Reshaping a nanobody against RraB

The target is the ribonuclease E inhibitor RraB from Sphingomonadaceae: MVGAAVIDAVADVEIRWQSHVVTLFDENAEVLRGMRDRGVDLDVERTVDFSHIFPTERDAHNFIQACSKAGFAAVKTTVADMDDFDVTVSKAMTPSCVQISETEDLLGKLASRHNGRADGWGFWSN

The starting binder is a nanobody, numbered sequentially along its chain: QVQLVETGGGLVQPGGSLRLSCTASGFAFNLIRMTWYRQAPGKQRELVAVIRGISGSTNYTDSVRGRFTISRDNTKNMVYLQMNSLKPEDTAVYYCNVLNSESWGQGTQVTVSS

Here is the predicted structure of the unmutated complex.
């Protein structure tokens, strides 16, 4: 009987992770469809900005360090004067639903390891 | 070209009210953090209010807390600043911003004068 309960627990965790990414994908697909309907060219490479919020400056700093080690450019925001510690991570990509959703999920998980949360994304579209 | 457009400023007497609007045309986003700043002549630009993206939580600098309210209309990608009980020290050019962007609009002048 070894492994049945363990296999179920592993499957449950993997299903939960996959469901989270699928949920982001569905939400982002609707947002990106709206952008395309408004004339945004989604087939051009853009610098996409991903926002994150943290309860403390230490958490934000640790997240920035983790991002740097992972090869991301992260910039702490200046609104720390309001006891808000926000970090924007920027990545060049063609803003497909897959690229946006996978990046948002990856950075959101990294932020959660430092008590942070994802807080939206965007790019200059001209 | 800056894609942030602030409107709604004007001349008002102390104790009056104004509602500022901000449009971020040319920035495509999903529920992203927006801020209001102001700059009086000869002073540095200072933070006024923030509304966060997904959480929607707000915060304010102490000098405006209880008098100003930031809000947004996600269907129109617009951000507002309702300013009540205006004081002469609120006189400034008001700017909105997206995230920690280096891009700024022309701003909208608010003048509070008796």
């Amino acid at each position: 009987m070894v492994g049945a309960a363990v296999i179920d627990a592993v499957a449950d965790v993997e299903i939960r992770w996959q469901s989270h990414v699928v949920t982001l994908f569905d939400e982002n697909a609707e947002v990106l469809r709206g952008m395309r309907d408004r004339g945004v060219d989604l087939d051009v490479e853009r610098t996409v900005d991903f926002s994150h919020i943290f309860p403390t400056e230490r958490d934000a700093h640790n997240f920035i360090q983790a991002c740097s080690k992972a090869g991301f450019a992260a910039v702490k925001t200046t609104v720390a004067d309001m006891d808000d510690f926000d970090v924007t991570v920027s990545k060049a990509m063609t803003p497909s639903c897959v690229q946006i959703s996978e990046t948002e999920d990856l950075l959101g998980k990294l932020a959660s390891r430092h008590n942070g949360r994802a807080d939206g994304w965007g790019f200059w579209s001209n | 070209q800056v894609q942030l457009v602030e409107t709604g400023g004007g001349l008002v007497q102390p104790g009056g009210s104004l509602r500022l609007s901000c449009t971020a045309s040319g920035f495509a986003f999903n529920l992203i953090r927006m801020t209001w700043y102001r700059q009086a002549p000869g002073k540095q630009r200072e933070l006024v209010a923030v509304i966060r993206g997904i959480s929607g939580s707000t915060n304010y600098t102490d000098s405006v807390r209880g008098r100003f309210t930031i809000s947004r209309d996600n269907t129109k990608n617009m951000v507002y600043l309702q300013m009540n009980s205006l004081k002469p020290e609120d006189t400034a050019v008001y700017y909105c911003n997206v995230l920690n962007s280096e891009s700024w609009g022309q701003g909208t002048q608010v003048t509070v004068s008796s």

None of these binders has been made or tested, so every structure and binding effect here is a prediction.

What does A28P/I32P/R33G do to the binder's CDR1 loop? A28 touches target M35 and pairs backbones with F123, I32 lies against target G120 and W121, and R33 forms a salt bridge with target D86.

Result: Predicted affinity falls, and the starting design remains the running best. P28 loses the backbone hydrogen bond, probably because proline has no amide hydrogen, and G33 gives up the salt bridge. The changes' separate effects are unknown.

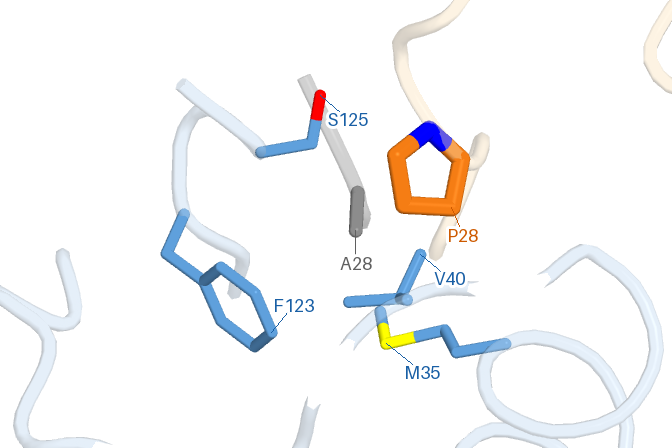
A28P near target M35 and F123, with the old side chain gray, the new one orange and target residues blue. Dashes in these pictures mark polar contacts in a single prediction; some don't hold up in repeat predictions, and the text doesn't count them.

How does G26D/F27I/N30V fare in the same loop? G26 hydrogen-bonds to target S125, F27 rests on target G122, F123 and W124, and N30 touches target V31 and pairs backbones with W121.

Result: The set is predicted to weaken binding and is dropped. D26 no longer pairs backbones with S125, I27 keeps only W124, and V30 makes no lasting contact. Frayed backbone pairing may be the cost.

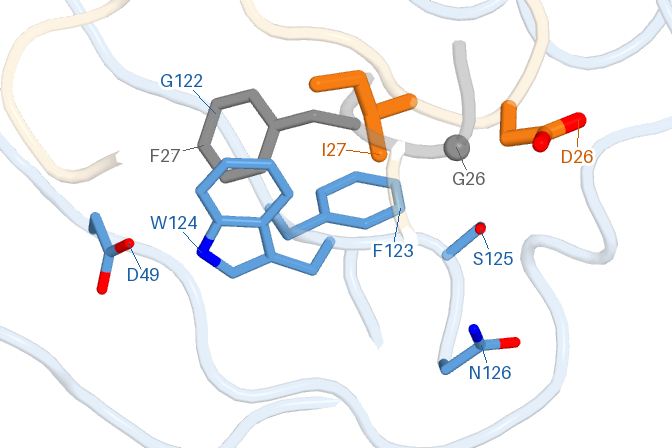
F27I and G26D beside target F123, W124 and S125.

What about N100K, in CDR3, where the asparagine touches target T77?

Result: The change is predicted to be tolerated but is not kept. Lysine touches the same threonine and finds no partner for its charge.

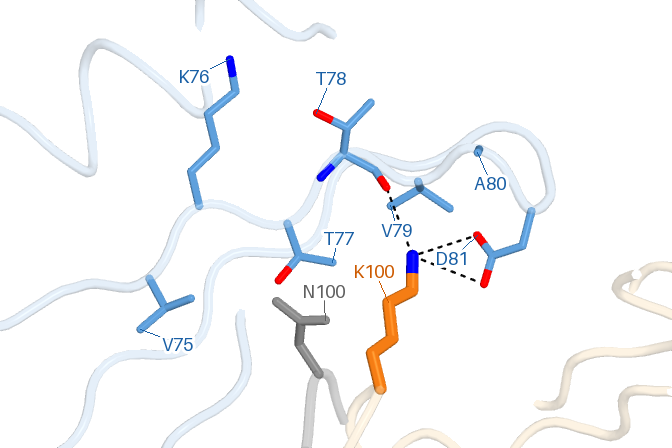
N100K near target K76, T77 and T78.

What follows from F27L/A28L/I54M? F27 and A28 line the target strand around F123, while I54, in CDR2, covers target A118 to G120.

Result: Predicted affinity drops, so the running best stands. L27 keeps only W124, L28 adds target V40 and S125, and M54 preserves the old contacts. These differences do not clearly explain the loss.

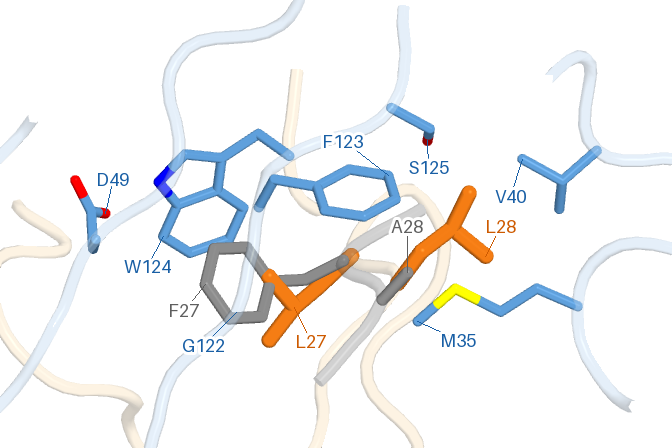
A28L and F27L with target M35, V40, F123 and W124.

How does the interface's edge respond to L31E/S55D/S101A? L31 and S55 only brush target D119, and S101 grazes target W124.

Result: Predicted affinity holds steady, and nothing is carried forward. D55 forms a salt bridge with target R117 but also sits near the negative D119, so attraction and repulsion may cancel.

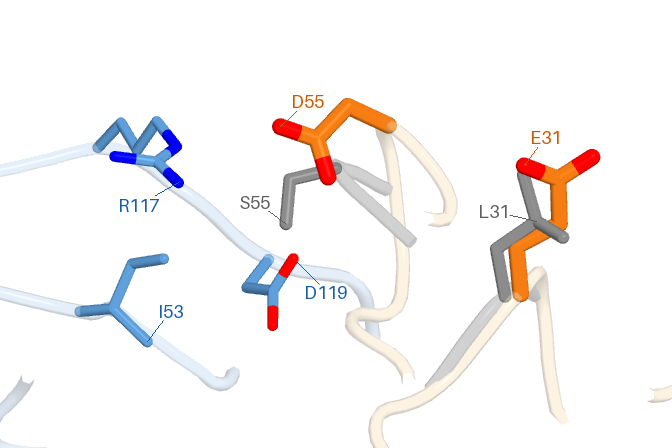
S55D and L31E near target R117 and D119.

And S55T alone, at that serine skimming target D119?

Result: Predicted binding is about the same, so serine stays. Threonine only brushes target R117 and D119, suggesting a peripheral position.

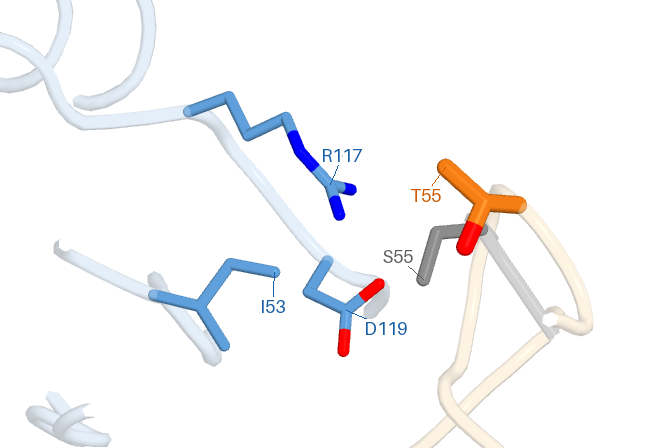
S55T beside target I53, R117 and D119.

What does F27L do by itself, replacing the ring that lies along target G122, F123 and W124?

Result: Predicted affinity rises, and this becomes the running best. Leucine retains only W124, but elsewhere binder R33 gains a salt bridge to target D119, binder N59 hydrogen-bonds to target D83, and binder L99 meets target G122. The smaller side chain may let the loops settle differently. The earlier loss with F27L/A28L/I54M therefore probably came from the other changes or their combination.

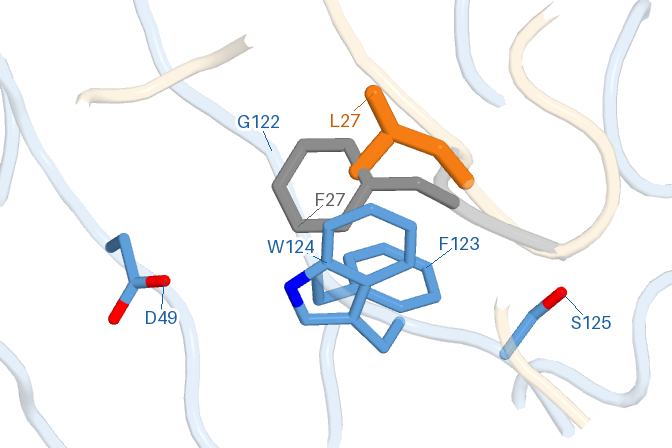
F27L against target G122, F123 and W124.

Building on L27, what does L31Y/R33Q/N59A do? L31 grazes target D119 and G120, R33 now forms salt bridges with target D81, D86 and D119, and N59, in CDR2, touches target M82 and hydrogen-bonds to D83.

Result: The combination is predicted to be damaging and is set aside. Y31 stays marginal, Q33 forms no salt bridges, and A59 loses the hydrogen bond. Removing a positive charge from this acidic patch is a plausible cause.

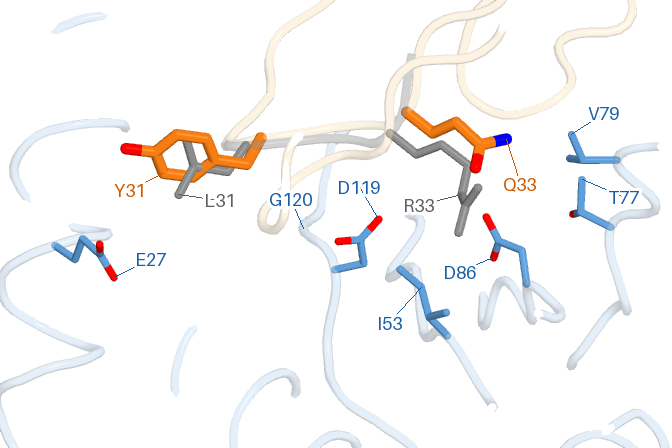
R33Q and L31Y near target V79, D86 and D119.

How about L31M/I32A/S55N? Binder I32 leans on target W121, while L31 and S55 make only glancing contact around target D119.

Result: Predicted binding weakens, leaving the running best unchanged. M31 and N55 remain peripheral, A32 loses W121, and binder R33 loses its bridge to D119. Alanine may be too short to reach the tryptophan, though it is not tested alone.

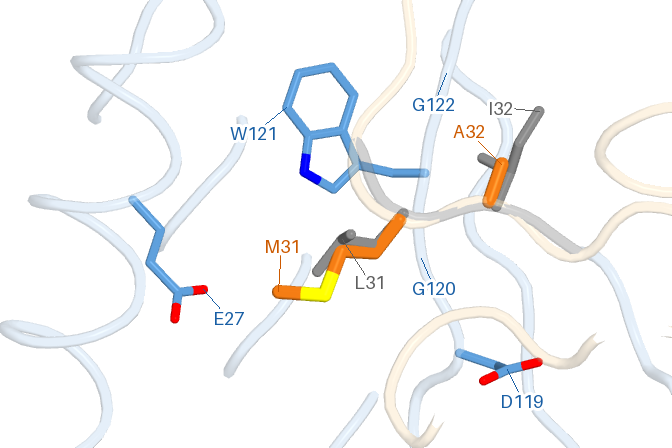
I32A and L31M near target D119, G120 and W121.

What happens with R33F, at the arginine set among target D81, D86 and D119?

Result: Predicted affinity falls, and arginine stays. The ring still touches D86 but cannot form salt bridges. This lone change suggests that the charge matters, consistent with the losses in sets containing glycine or glutamine here.

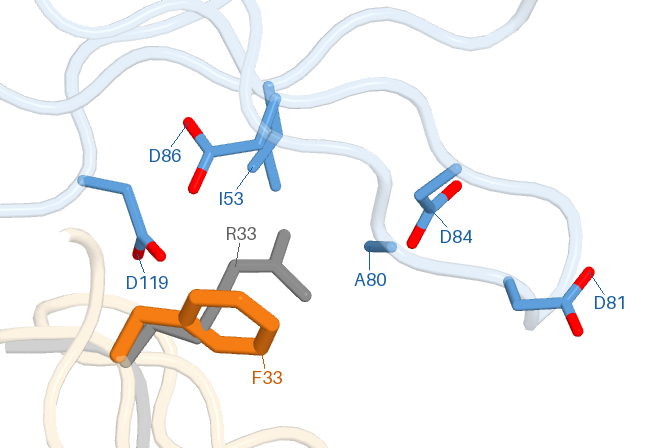
R33F among target D81, D86 and D119.

Where does G26S/I32P/R52S lead? G26 hydrogen-bonds to target S125, I32 touches target W121, and R52, in CDR2, forms a salt bridge with target D84.

Result: This step is predicted to weaken binding sharply and is discarded. S26 keeps its hydrogen bonds, but P32 leaves W121 and S52 hardly reaches the target. Losing side-chain contact in both loops may explain the size of the drop.

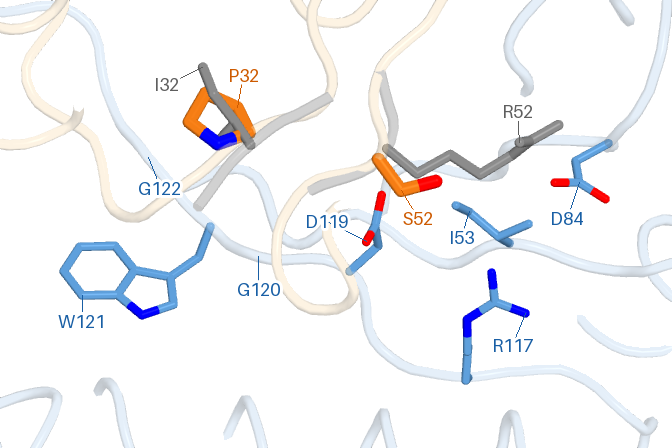
R52S and I32P near target D84, D119 and W121.

What comes of A28N/F29Y/R52Y? A28 sits against target M35 and F123, F29 only skims the surface around target V31 and W121, and R52 pairs with target D84.

Result: The set is predicted to be advantageous, and all three changes join L27 in the running best. Binder N28 keeps the backbone bond to F123, touches target V40 and hydrogen-bonds to target R38 and S125. Y52 lies against target I53, A80 and D119 and hydrogen-bonds to D81 and D84, while Y29 remains marginal. The new contacts at 28 and 52 plausibly outweigh the loss of the salt bridges from R52 to D84 and R33 to D119, but no change can take individual credit.

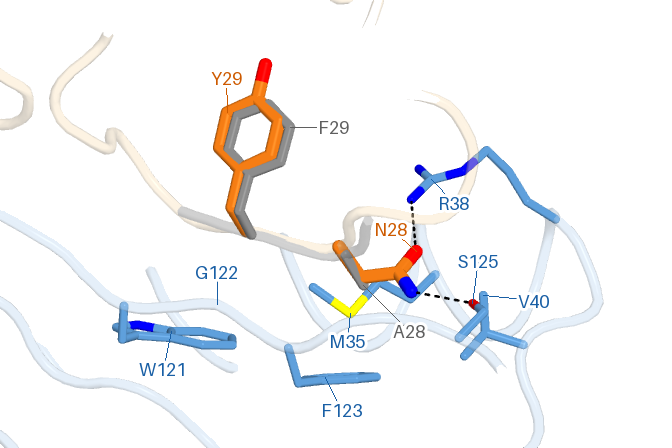
A28N and F29Y with target M35, R38, F123 and S125.

From there, what does L27N/N28A/N100W do? L27 touches target W124, binder N28 hydrogen-bonds to target R38 and S125, and N100 now hydrogen-bonds to target K76, D86 and T88.

Result: Predicted affinity falls steeply, and the changes are dropped. N27 still meets W124, but A28 loses the side-chain hydrogen bonds. W100 keeps T88 while shifting toward target D49 and S51, and binder R33 loses its bridge to D86. Disruption of both polar networks is a likely reason.

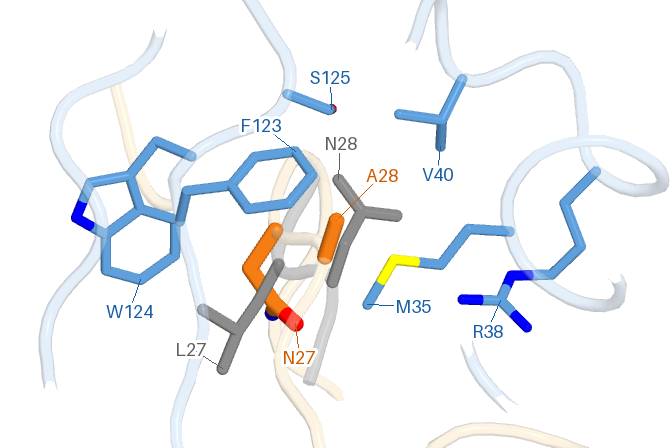
N28A and L27N near target R38, W124 and S125.

What is the effect of G53R, in CDR2, where the glycine's backbone hydrogen-bonds to target D119?

Result: The change is predicted to be severely damaging, so glycine stays. Arginine keeps that bond and adds salt bridges to target E27 and E104, although binder N30 loses its hydrogen bond to target N28. The contacts hardly explain so large a loss; crowding or backbone strain might.

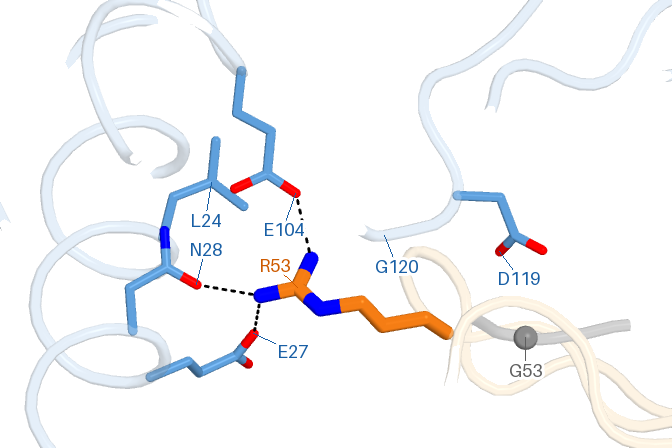
G53R among target E27, E104 and D119.

How does G53S compare, at the same glycine beside target D119?

Result: Again predicted affinity falls sharply, and the running best holds. Serine adds a hydrogen bond to the D119 backbone, while binder N100 loses one to target D86. With small and large replacements both costly, the loop may need a backbone shape that glycine adopts most easily.

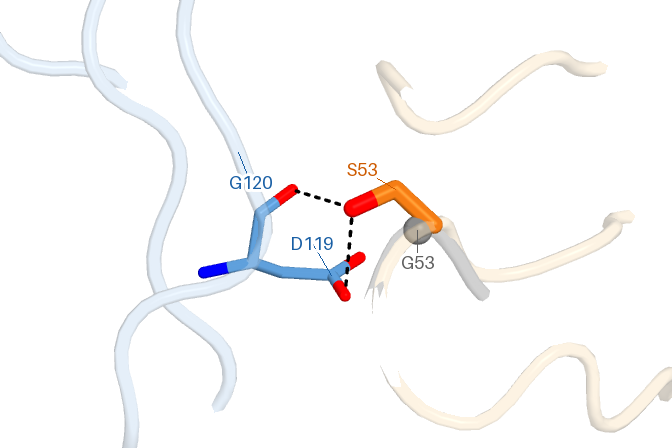
G53S next to target D119 and G120.

What does N28P/N30F/G53E bring? Binder N28 and N30 pair backbones with target F123 and W121 and hydrogen-bond to nearby side chains, while G53 bonds to target D119.

Result: Predicted binding weakens greatly, and the set is not kept. No reliable binding arrangement emerges, so new contacts cannot be described. Proline removing an amide hydrogen and glutamate replacing the sensitive glycine beside an aspartate could both contribute.

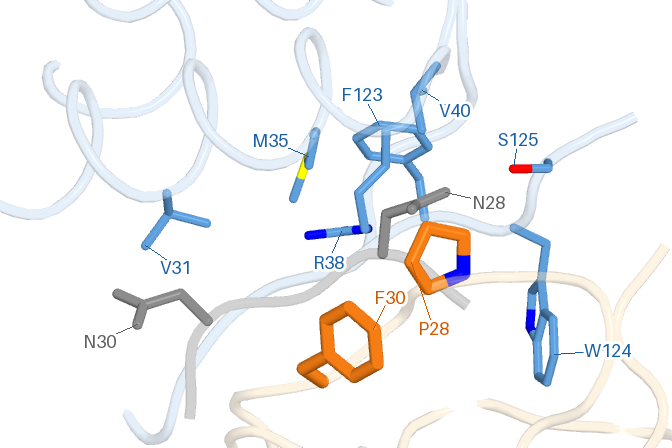
N30F and N28P, overlaid on the earlier design's pose, near target V31, R38 and F123.

The overall best design carries F27L/A28N/F29Y/R52Y. It is predicted to bind more strongly than the start, with moderate confidence in the modelled interface: QVQLVETGGGLVQPGGSLRLSCTASGLNYNLIRMTWYRQAPGKQRELVAVIYGISGSTNYTDSVRGRFTISRDNTKNMVYLQMNSLKPEDTAVYYCNVLNSESWGQGTQVTVSS

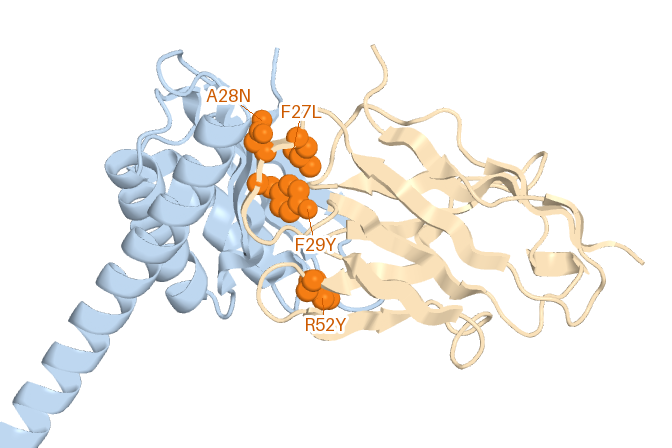
The final complex, with the target pale blue, the binder pale orange and side chains that differ from the start as orange spheres.

The predictions favor a CDR1 whose backbone pairs with target W121, F123 and S125 through binder positions 30, 28 and 26. Leucine is preferred to phenylalanine at 27, beside target W124. The best design also has hydrogen-bonding asparagines at 28, 30 and 100 and a hydrophobic isoleucine at 32 against target W121, although support for these comes from combined changes.

On the target's acidic surface, the predictions favor arginine at binder position 33 for D86 and glycine at 53 beside D119, both supported by single changes. Tyrosine at 52 appears to suit the patch by offering a ring for contact and a hydroxyl for hydrogen bonds, while position 55 looks forgiving. They argue against a side chain at 53, a neutral residue at 33 and, less directly, proline at 28 or 32. Extra contacts alone do not guarantee better predicted binding.